# Reading an antibody interface on a DNA-binding domain

The surface this antibody Fv covers is a patch of short helices and loops, with several arginines set among small and aromatic residues. It belongs to a methylated-DNA-[protein]-cysteine S-methyltransferase DNA binding domain-containing protein from Actinomycetota. All structures and binding effects here come from computation, not experiment.

Target sequence: MTLTGSRLSAERSNVSDRSGLTSFEVDVAAVLDQLREGEVVTYGEVAAEAGHPGAARAVGSLLSRLPDAGFCWWRVVTATGRLAPDCEQEQAERLRAEGVEVVDGRVRGLSRYA

Starting design: VH: QVQLQESGPGLVAPSQSLSITCTVSGFSLDDYDVNWVRQPPGKGLEWLGMIEEDGKTYYNSALKSRLSISKDNSKSQVFLKMNSLHTDDTARYYCAREIWGRFLYWGQGTTVTVSS VL: DIVLTQSPASLSASVGETVTITCRASGNLYEVLAWYQQKQGKSPQLLVYYTDFLDDGVPSRFSGSGSGTQYSLKINSLQPDDFGSYYCQHIDTTVTFGGGTKLEIK

Here is the predicted structure of the unmutated complex.
């Protein structure tokens, strides 16, 4: 099953517990845990809120390798609202279930912060 | 099928400008960042700059004053322009598709020789 | 700007040997570190991303590791097809490549 999955990926995806995360991953997780249903943020906003402005791609990389680690990854999009290319269908389904409008692989009508 | 293909002038004189076009297929420039990387003969890879899906550009700080990257999403083309060429700019020039720090797809590269 | 320093710059090894190539960073990479293989006359090919995830189709004899400022690519049991140049790469706002390691058959 996880022949191509790394030891780190399998370890983190197997549990909602976050033992073994790096300090950066912990900082990002703390930001993501503040999001509520229907809230959508950008990778850059997550990076900045985690204390690492300019690390948007590191956030993207983190989320792309740990989609099952209990992060609300589907609530994170690009600056133009574009969905993750490798999870586009699943992300759209989750966002729509939370009342977020998604059209042509892009989030619309975004309500951001409470 | 994802493809990138560079097209450039081949030979350019010093002090002139270089223009290279990257034509892409199999994906939309609305979805992916495209980067320019060069490799002088027998040397390593040197990143030149990128254009993000939203049109923002970033450049190698050492070359920034000479570089301009733009794109036309409707034509599936990305453009590199470099001014004030030196013989040290002789290299193979690549465009590559990037997502989340991964350069999975590269063009075959086009060789540019800067010589009088 | 982040600087990536690879070592060694060149390496001779025999088929069947295990080799390790290192990449040292001037600052924290947040584990966003990729490795590429480039055979002569060809474009670079992704091997490893985010420190230790192998790209699809990459043999399991390749493995990446590291954190912070220190990263490694290990190649177990070298095969003839493994000879070429290897580059580490990081991205944040800008992209940096390491200087390269040329792996030659002994």
């Amino acid at each position: 099953m996880t022949l191509t999955g790394s030891r780190l990926s399998a370890e983190r995806s197997n549990v909602s517990d976050r033992s073994g995360l790096t300090s950066f991953e912990v900082d990002v997780a703390a930001v993501l845990d503040q999001l509520r249903e229907g809230e959508v943020v950008t990778y850059g906003e997550v990076a900045a809120e985690a204390g690492h402005p300019g690390a948007a791609r590191a956030v993207g990389s983190l989320l792309s390798r740990l989609p099952d680690a209990g992060f609300c990854w589907w609530r994170v999009v690009t600056a133009t609202g574009r969905l993750a290319p490798d999870c586009e269908q699943e992300q759209a389904e989750r966002l729509r279930a939370e009342g977020v409008e998604v059209v042509d692989g892009r989030v619309r009508g975004l309500s951001r912060y409470a | 099928q994802v493809q990138l293909q560079e097209s450039g002038p081949g030979l350019v004189a010093p002090s002139q400008s270089l223009s290279i076009t990257c034509t892409v297929s199999g994906f939309s420039l609305d979805d992916y960042d495209v980067n320019w990387v060069r490799q002088p003969p027998g040397k390593g890879l040197e990143w030149l700059g990128m254009i993000e899906e939203d049109g923002k550009t970033y450049y190698n700080s050492a070359l920034k004053s000479r570089l301009s990257i733009s794109k036309d999403n409707s034509k599936s083309q990305v453009f590199l322009k470099m001014n004030s060429l030196h013989t040290d700019d002789t290299a193979r020039y690549y465009c590559a598709r990037e997502i989340w720090g991964r350069f999975l797809y590269w063009g075959q590269g086009t060789t540019v020789t800067v010589s009088s | 700007d982040i600087v990536l320093t690879q070592s060694p710059a060149s390496l001779s090894a025999s088929v069947g040997e295990t080799v390790t190539i290192t990449c040292r960073a001037s600052g924290n990479l947040y584990e966003v570190l990729a490795w590429y293989q480039q055979k002569q006359g060809k474009s670079p090919q992704l091997l490893v991303y985010y420190t230790d995830f192998l790209d699809d189709g990459v043999p399991s004899r390749f493995s990446g590791s590291g954190s912070g400022t220190q990263y490694s690519l290990k190649i177990n049991s070298l095969q003839p097809d493994d000879f070429g140049s290897y580059y580490c790469q990081h991205i944040d706002t800008t992209v940096t490549f390491g200087g390269g390691t040329k792996l030659e058959i002994k």

Antibody residues carry the label VH or VL and are numbered sequentially along each chain; unlabelled residues are the target's. Each mutant is built on and compared with the working design, the best so far.

## Mutant 1

Problem: VH Glu52 forms a salt bridge with Arg57. VH Trp100 packs against Tyr43, Arg57, Gly60 and Ser61, and VL Phe53 against Arg65. What do VH E52W/W100L and VL F53S do together?

Solution: Predicted affinity falls, and the starting design stays. No reliable pose emerges. Removing a salt bridge and two aromatic surfaces may cost too much, but no single change can be blamed.

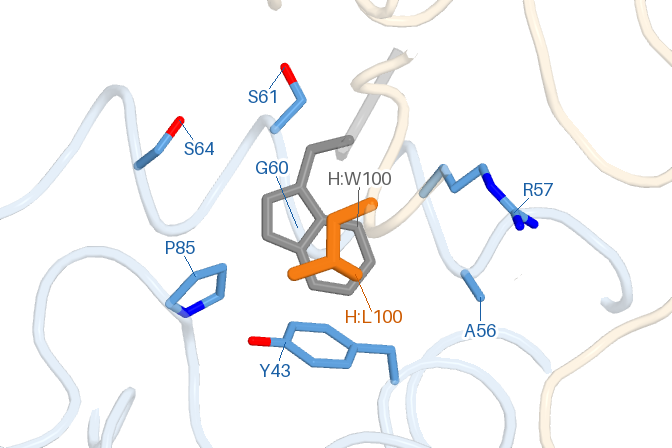
VH W100L near Tyr43, Arg57, Gly60 and Ser61, with the old side chain gray, the new one orange and target residues blue. Here and below, any dashes link polar atoms that lie close in one sampled model; the text counts only contacts that most of the models share.

## Mutant 2

Problem: VL Tyr50 hydrogen-bonds to Glu25 and lies against Ser61, Leu62 and Arg65. How does VL Y50V fare?

Solution: Computed binding is about the same, so the tyrosine stays. Valine still meets Ser61 and Arg65 and adds a backbone hydrogen bond with Arg65, which may offset the lost contacts.

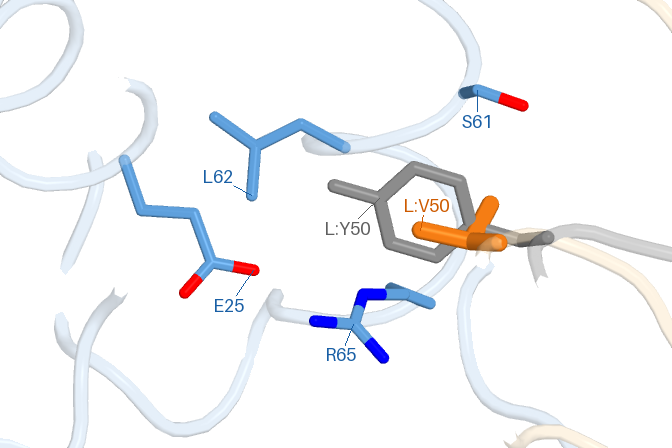
VL Y50V beside Glu25, Ser61, Leu62 and Arg65.

## Mutant 3

Problem: VH Asp30 grazes Arg82 and Arg106, VL Asp92 grazes Gly54 and Arg57, and VL Thr93 just reaches Gly54. What follows from VH D30T with VL D92F/T93V?

Solution: Predicted affinity rises sharply, and this becomes the working design. VL Phe92 packs against Phe24, His52, Ala55 and Ala58, and VL Val93 against Gly54, while VH Thr30 makes only glancing contact. The pose shifts, and VL Glu31 gains a salt bridge with Arg12. Covering a largely nonpolar patch with a ring is a plausible cause, though the three changes share the credit.

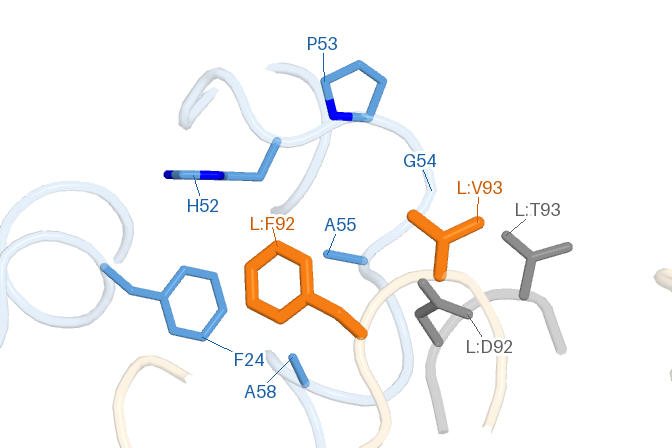
VL D92F/T93V against Phe24, His52, Gly54, Ala55 and Ala58.

## Mutant 4

Problem: VL Glu31 pairs with Arg12 and touches Thr22. VL Leu54 makes backbone hydrogen bonds with Ser6 and packs against Leu8. What is the effect of VL E31W/L54V?

Solution: The mutant is expected to be a much weaker binder and is dropped. VL Trp31 rests on Thr22 and Glu25 without the salt bridge, and VL Val54 has no lasting contact. A bulky ring may suit this charged spot poorly, but the two effects are not separated.

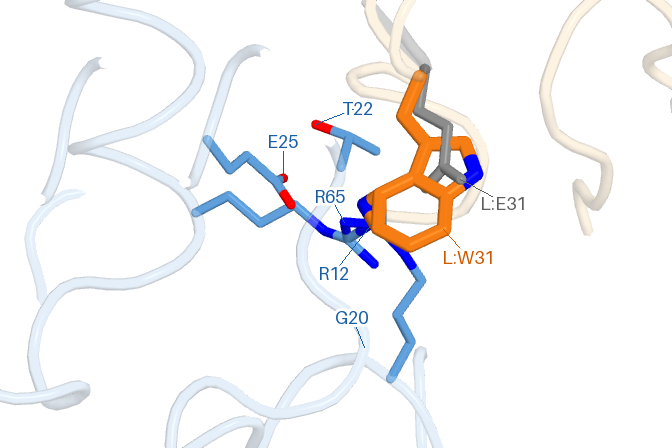
VL E31W near Arg12, Thr22 and Glu25.

## Mutant 5

Problem: VL Tyr50 contacts Glu25, Ser61, Leu62 and Arg65. VL Phe92 covers the Phe24 patch, and VL Val93 sits on Gly54. How does VL Y50I/F92N/V93L compare?

Solution: It is inferior by the score and is set aside. VL Ile50 keeps only Ser61 and Leu62, while VL Leu93 stays on Gly54. VL Asn92 hydrogen-bonds with Ala55 and Arg57 but leaves Phe24 and His52, and several VH contacts with Arg57 disappear. The new polar bonds probably cannot repay the lost packing.

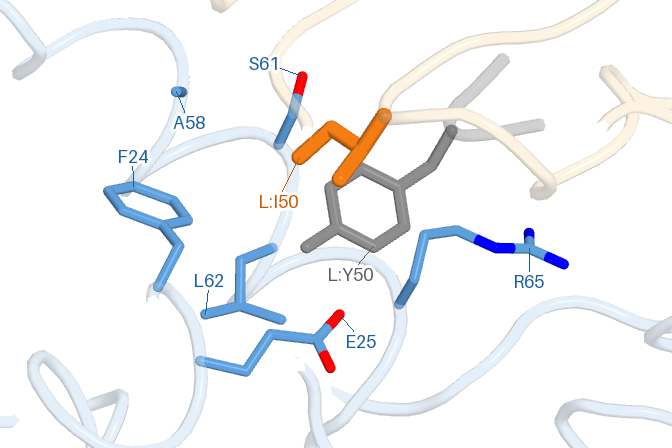
VL Y50I beside Glu25, Ser61, Leu62 and Arg65.

## Mutant 6

Problem: VL Val32 only brushes Ala58. What happens with VL V32E?

Solution: Computed binding goes up, and the change joins the working design. The glutamate hydrogen-bonds to Ser61, so a longer, polar side chain seems to reach a partner that valine cannot. The gain comes despite the like charge of nearby Glu25, the loss of the VL Glu31 bridge to Arg12, and reduced packing by VL Tyr50.

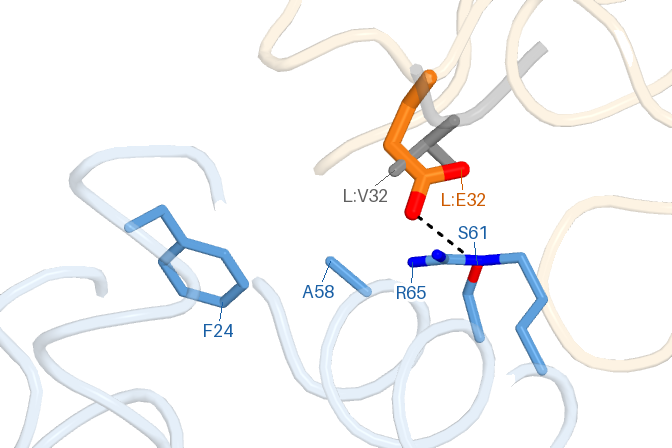
VL V32E among Phe24, Ala58, Ser61 and Arg65.

## Mutant 7

Problem: VH Asp54 lightly touches Ala79 and Thr80, and VH Arg102 hydrogen-bonds to Ser64. What does VH D54H/R102W do?

Solution: Predicted affinity falls steeply, and neither change is kept. The pose is too uncertain to read contacts from. Tryptophan may fit badly where a flexible polar side chain meets Ser64, though the histidine could also contribute.

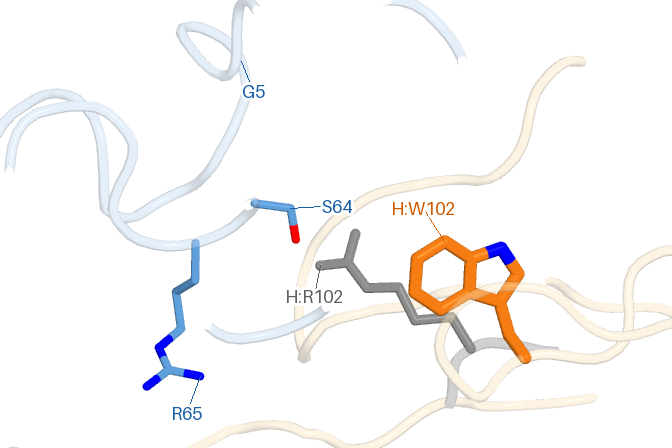
VH R102W near Gly5, Ser64 and Arg65.

## Mutant 8

Problem: VH Asp33 forms a salt bridge with Arg57. How does VH D33Q fare?

Solution: The two designs are about level by the score, and the aspartate stays. Glutamine makes no stable contact, and the VH Glu52 bridge to Arg57 also goes. New contacts, including a salt bridge from VH Asp31 to Arg106, may compensate.

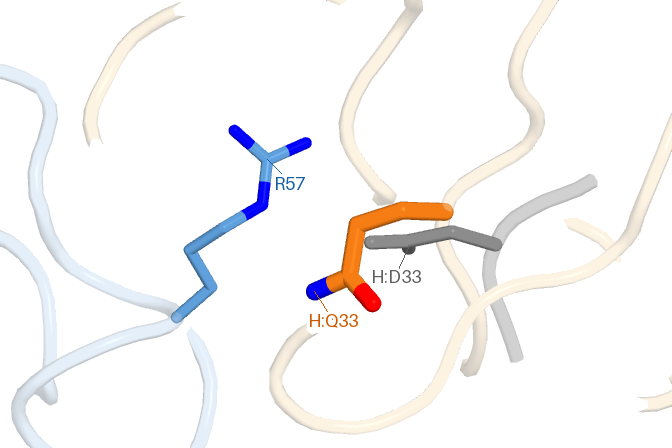
VH D33Q beside Arg57.

## Mutant 9

Problem: VH Arg102 bonds to Ser64, while VL Tyr50 bonds to Glu25 and packs against Arg65. What comes of VH R102L with VL Y50I?

Solution: The pair is expected to reduce affinity greatly and is discarded. No dependable pose is found. Since valine is tolerated at VL position 50 in mutant 2, suspicion falls on the loss of VH Arg102, although that change is not tested alone.

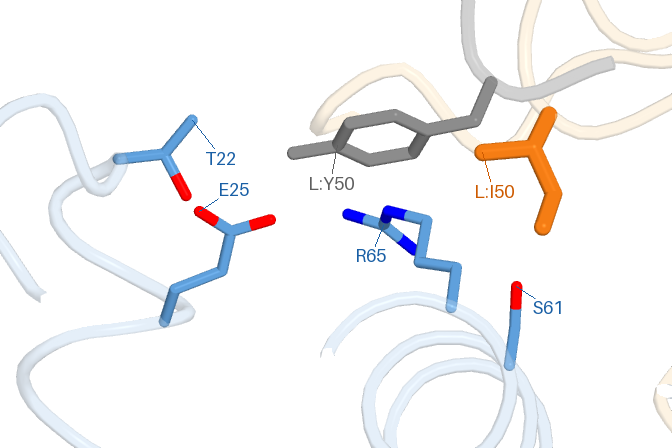
VL Y50I near Thr22, Glu25, Ser61 and Arg65.

## Mutant 10

Problem: VH Asp31 forms a salt bridge with Arg82, and VH Glu52 forms one with Arg57. What is the result of VH D31F/E52R?

Solution: Computed binding goes down a long way, so both acids stay. VH Phe31 packs against Thr78, Arg82, Leu83 and Pro85, but VH Arg52 makes only faint contacts. Both bridges vanish, as do the contacts of VH Asp33 and VH Trp100 with Arg57. Trading two negative charges for one positive charge probably suits this arginine-rich surface poorly.

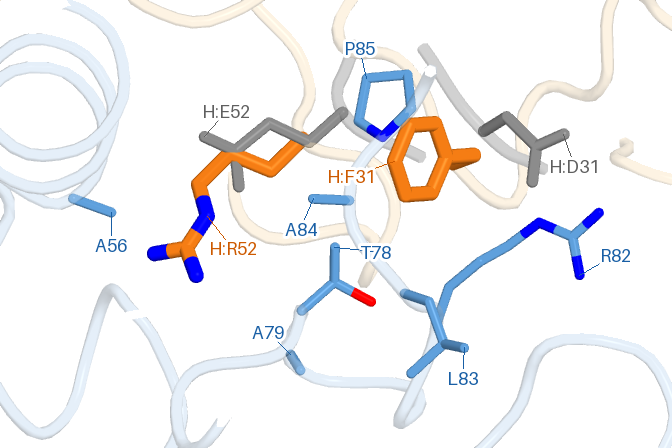
VH D31F/E52R near Ala56, Thr78, Ala79, Arg82 and Pro85.

## Mutant 11

Problem: VL Tyr49, a framework residue, skims Gly5, Ser6 and Arg65. What does VL Y49L do?

Solution: The mutant is far inferior by the score, and the tyrosine is retained. Leucine has no persistent contact. VL Glu32 gains a bridge to Arg65, while VL Tyr30 and VL Phe92 lose His52. The direct contacts do not explain so large a drop; the tyrosine may help position neighbouring loops.

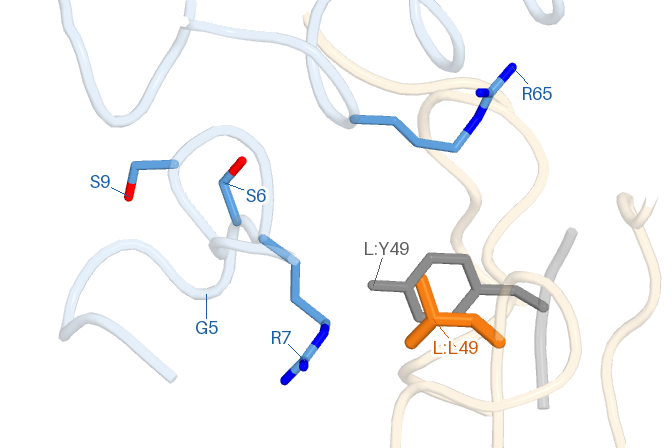
VL Y49L near Gly5, Ser6 and Arg65.

## Mutant 12

Problem: VH Trp100 lies against Tyr43, Arg57, Gly60 and Ser61. VL Glu32 bonds to Ser61, and VL Val93 packs on Gly54. How does VH W100F with VL E32A/V93T compare?

Solution: A much weaker binder is expected, and the working design stands. VH Phe100 misses Arg57, VL Ala32 gives up the Ser61 bond, and VL Thr93 hydrogen-bonds to the Gly54 backbone. VL Phe92 also loses Phe24 and His52. These losses likely outweigh new salt bridges at Arg65 and Arg106.

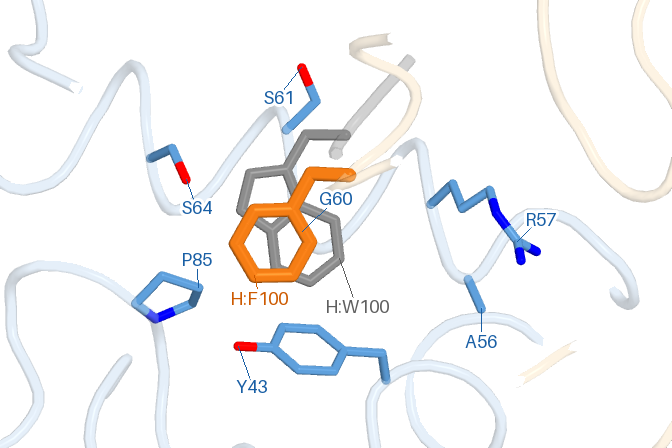
VH W100F against Tyr43, Arg57, Gly60 and Ser61.

## Mutant 13

Problem: VL Leu54 packs against Leu8 and makes a backbone hydrogen bond with Ser6. What is the effect of VL L54Y?

Solution: Predicted affinity hardly moves, and leucine remains. Tyrosine holds neither contact, and VH Trp100 loses Arg57, while VH Thr30 and VH Asp31 engage Arg106. The leucine's contacts appear dispensable, hinting that their loss alone does not explain mutant 4.

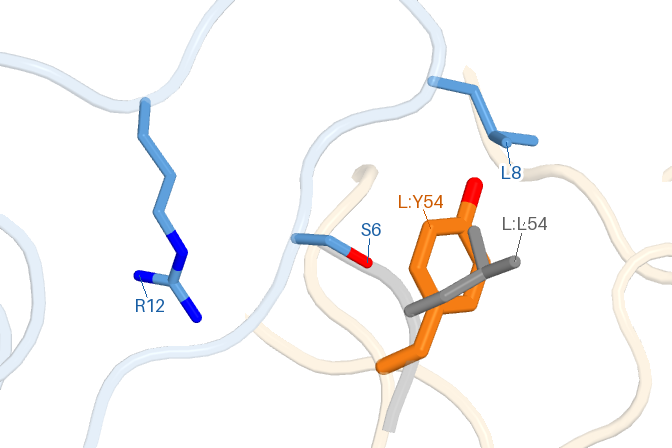
VL L54Y near Ser6, Leu8 and Arg12.

## Mutant 14

Problem: VH Tyr32 rests on Pro85. What happens with VH Y32M?

Solution: Computed binding is essentially unchanged, and the change is not adopted. Methionine finds no steady partner, and the VH Arg102 bond to Ser64 is lost. Salt bridges from VH Asp31 to Arg106 and VH Glu53 to Arg82 may balance this. The Ser64 bond alone therefore seems unlikely to explain mutants 7 and 9.

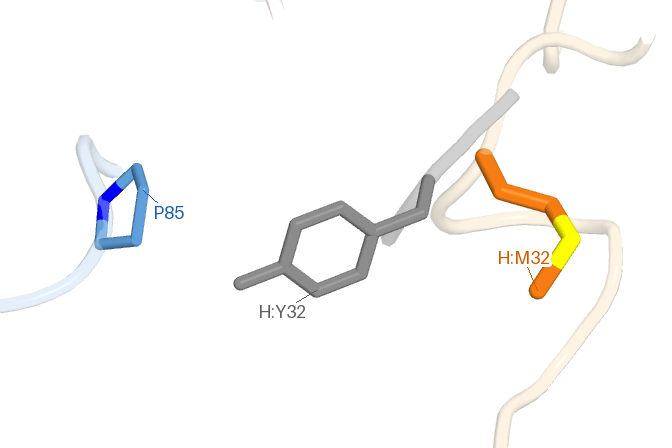
VH Y32M beside Pro85.

## Mutant 15

Problem: VL Asp55 just reaches Ser6, and VL Ile91 packs against Arg57. How does VL D55N/I91A fare?

Solution: The pair is expected to enhance affinity and enters the working design. VL Asn55 makes no regular contact, and VL Ala91 only grazes Arg57. VH Asp33 and VH Glu52 lose their bridges to Arg57, but VH Glu53 bonds to the Ala79 backbone, VH Tyr58 meets Gly54, and VL Tyr30 meets Thr22. The smaller alanine may let the loops settle differently, though neither change is isolated.

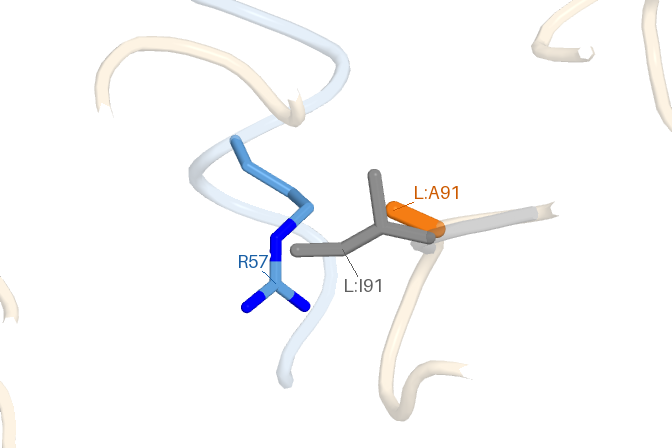
VL I91A beside Arg57.

## What the target wants

Mutant 15 is the best design overall, carrying VH D30T and VL V32E/D55N/I91A/D92F/T93V. Its modelled interface is confident, and its predicted affinity is far above that of the start.

Final design: VH: QVQLQESGPGLVAPSQSLSITCTVSGFSLTDYDVNWVRQPPGKGLEWLGMIEEDGKTYYNSALKSRLSISKDNSKSQVFLKMNSLHTDDTARYYCAREIWGRFLYWGQGTTVTVSS VL: DIVLTQSPASLSASVGETVTITCRASGNLYEELAWYQQKQGKSPQLLVYYTDFLNDGVPSRFSGSGSGTQYSLKINSLQPDDFGSYYCQHAFVTVTFGGGTKLEIK

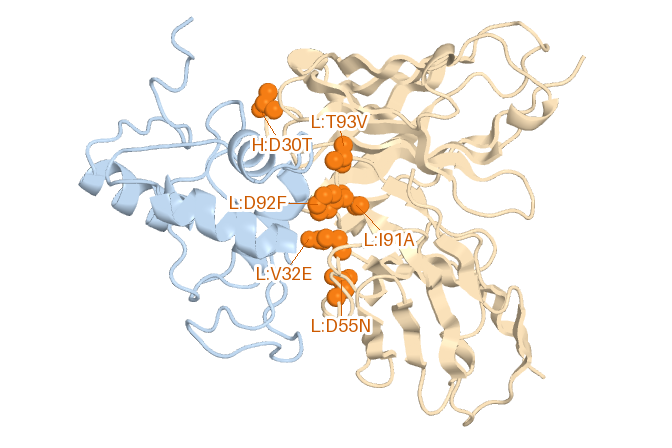
The whole final complex, with the target pale blue, the binder pale orange and side chains that differ from the start as orange spheres.

The predictions favor aromatic packing at two sites: VH Trp100 across Tyr43, Arg57, Gly60 and Ser61, and VL Phe92 with VL Tyr30 over Phe24 and His52. Beside these, they favor nonpolar VL Val93 on Gly54 and a small residue at VL position 91, although both preferences rest on combined changes. Glutamate at VL position 32, reaching Ser61, is the one gain shown in isolation.

Acids meet the target's arginines in the final model: VH Glu98 at Arg57, VH Asp31 at Arg82 and Arg106, and VL Glu31 and VL Asp52 at Arg12. Not every salt bridge appears necessary, as those from VH Asp33 and VH Glu52 show. VH positions 32 and 33 and VL positions 50 and 54 each tolerate a substitution.

The predictions argue against replacing framework VL Tyr49 with leucine. More tentatively, they disfavor shrinking VH Trp100 or VL Phe92, putting a hydrophobic residue in place of VH Arg102, and exchanging arginine-facing acids for bulky or positive side chains.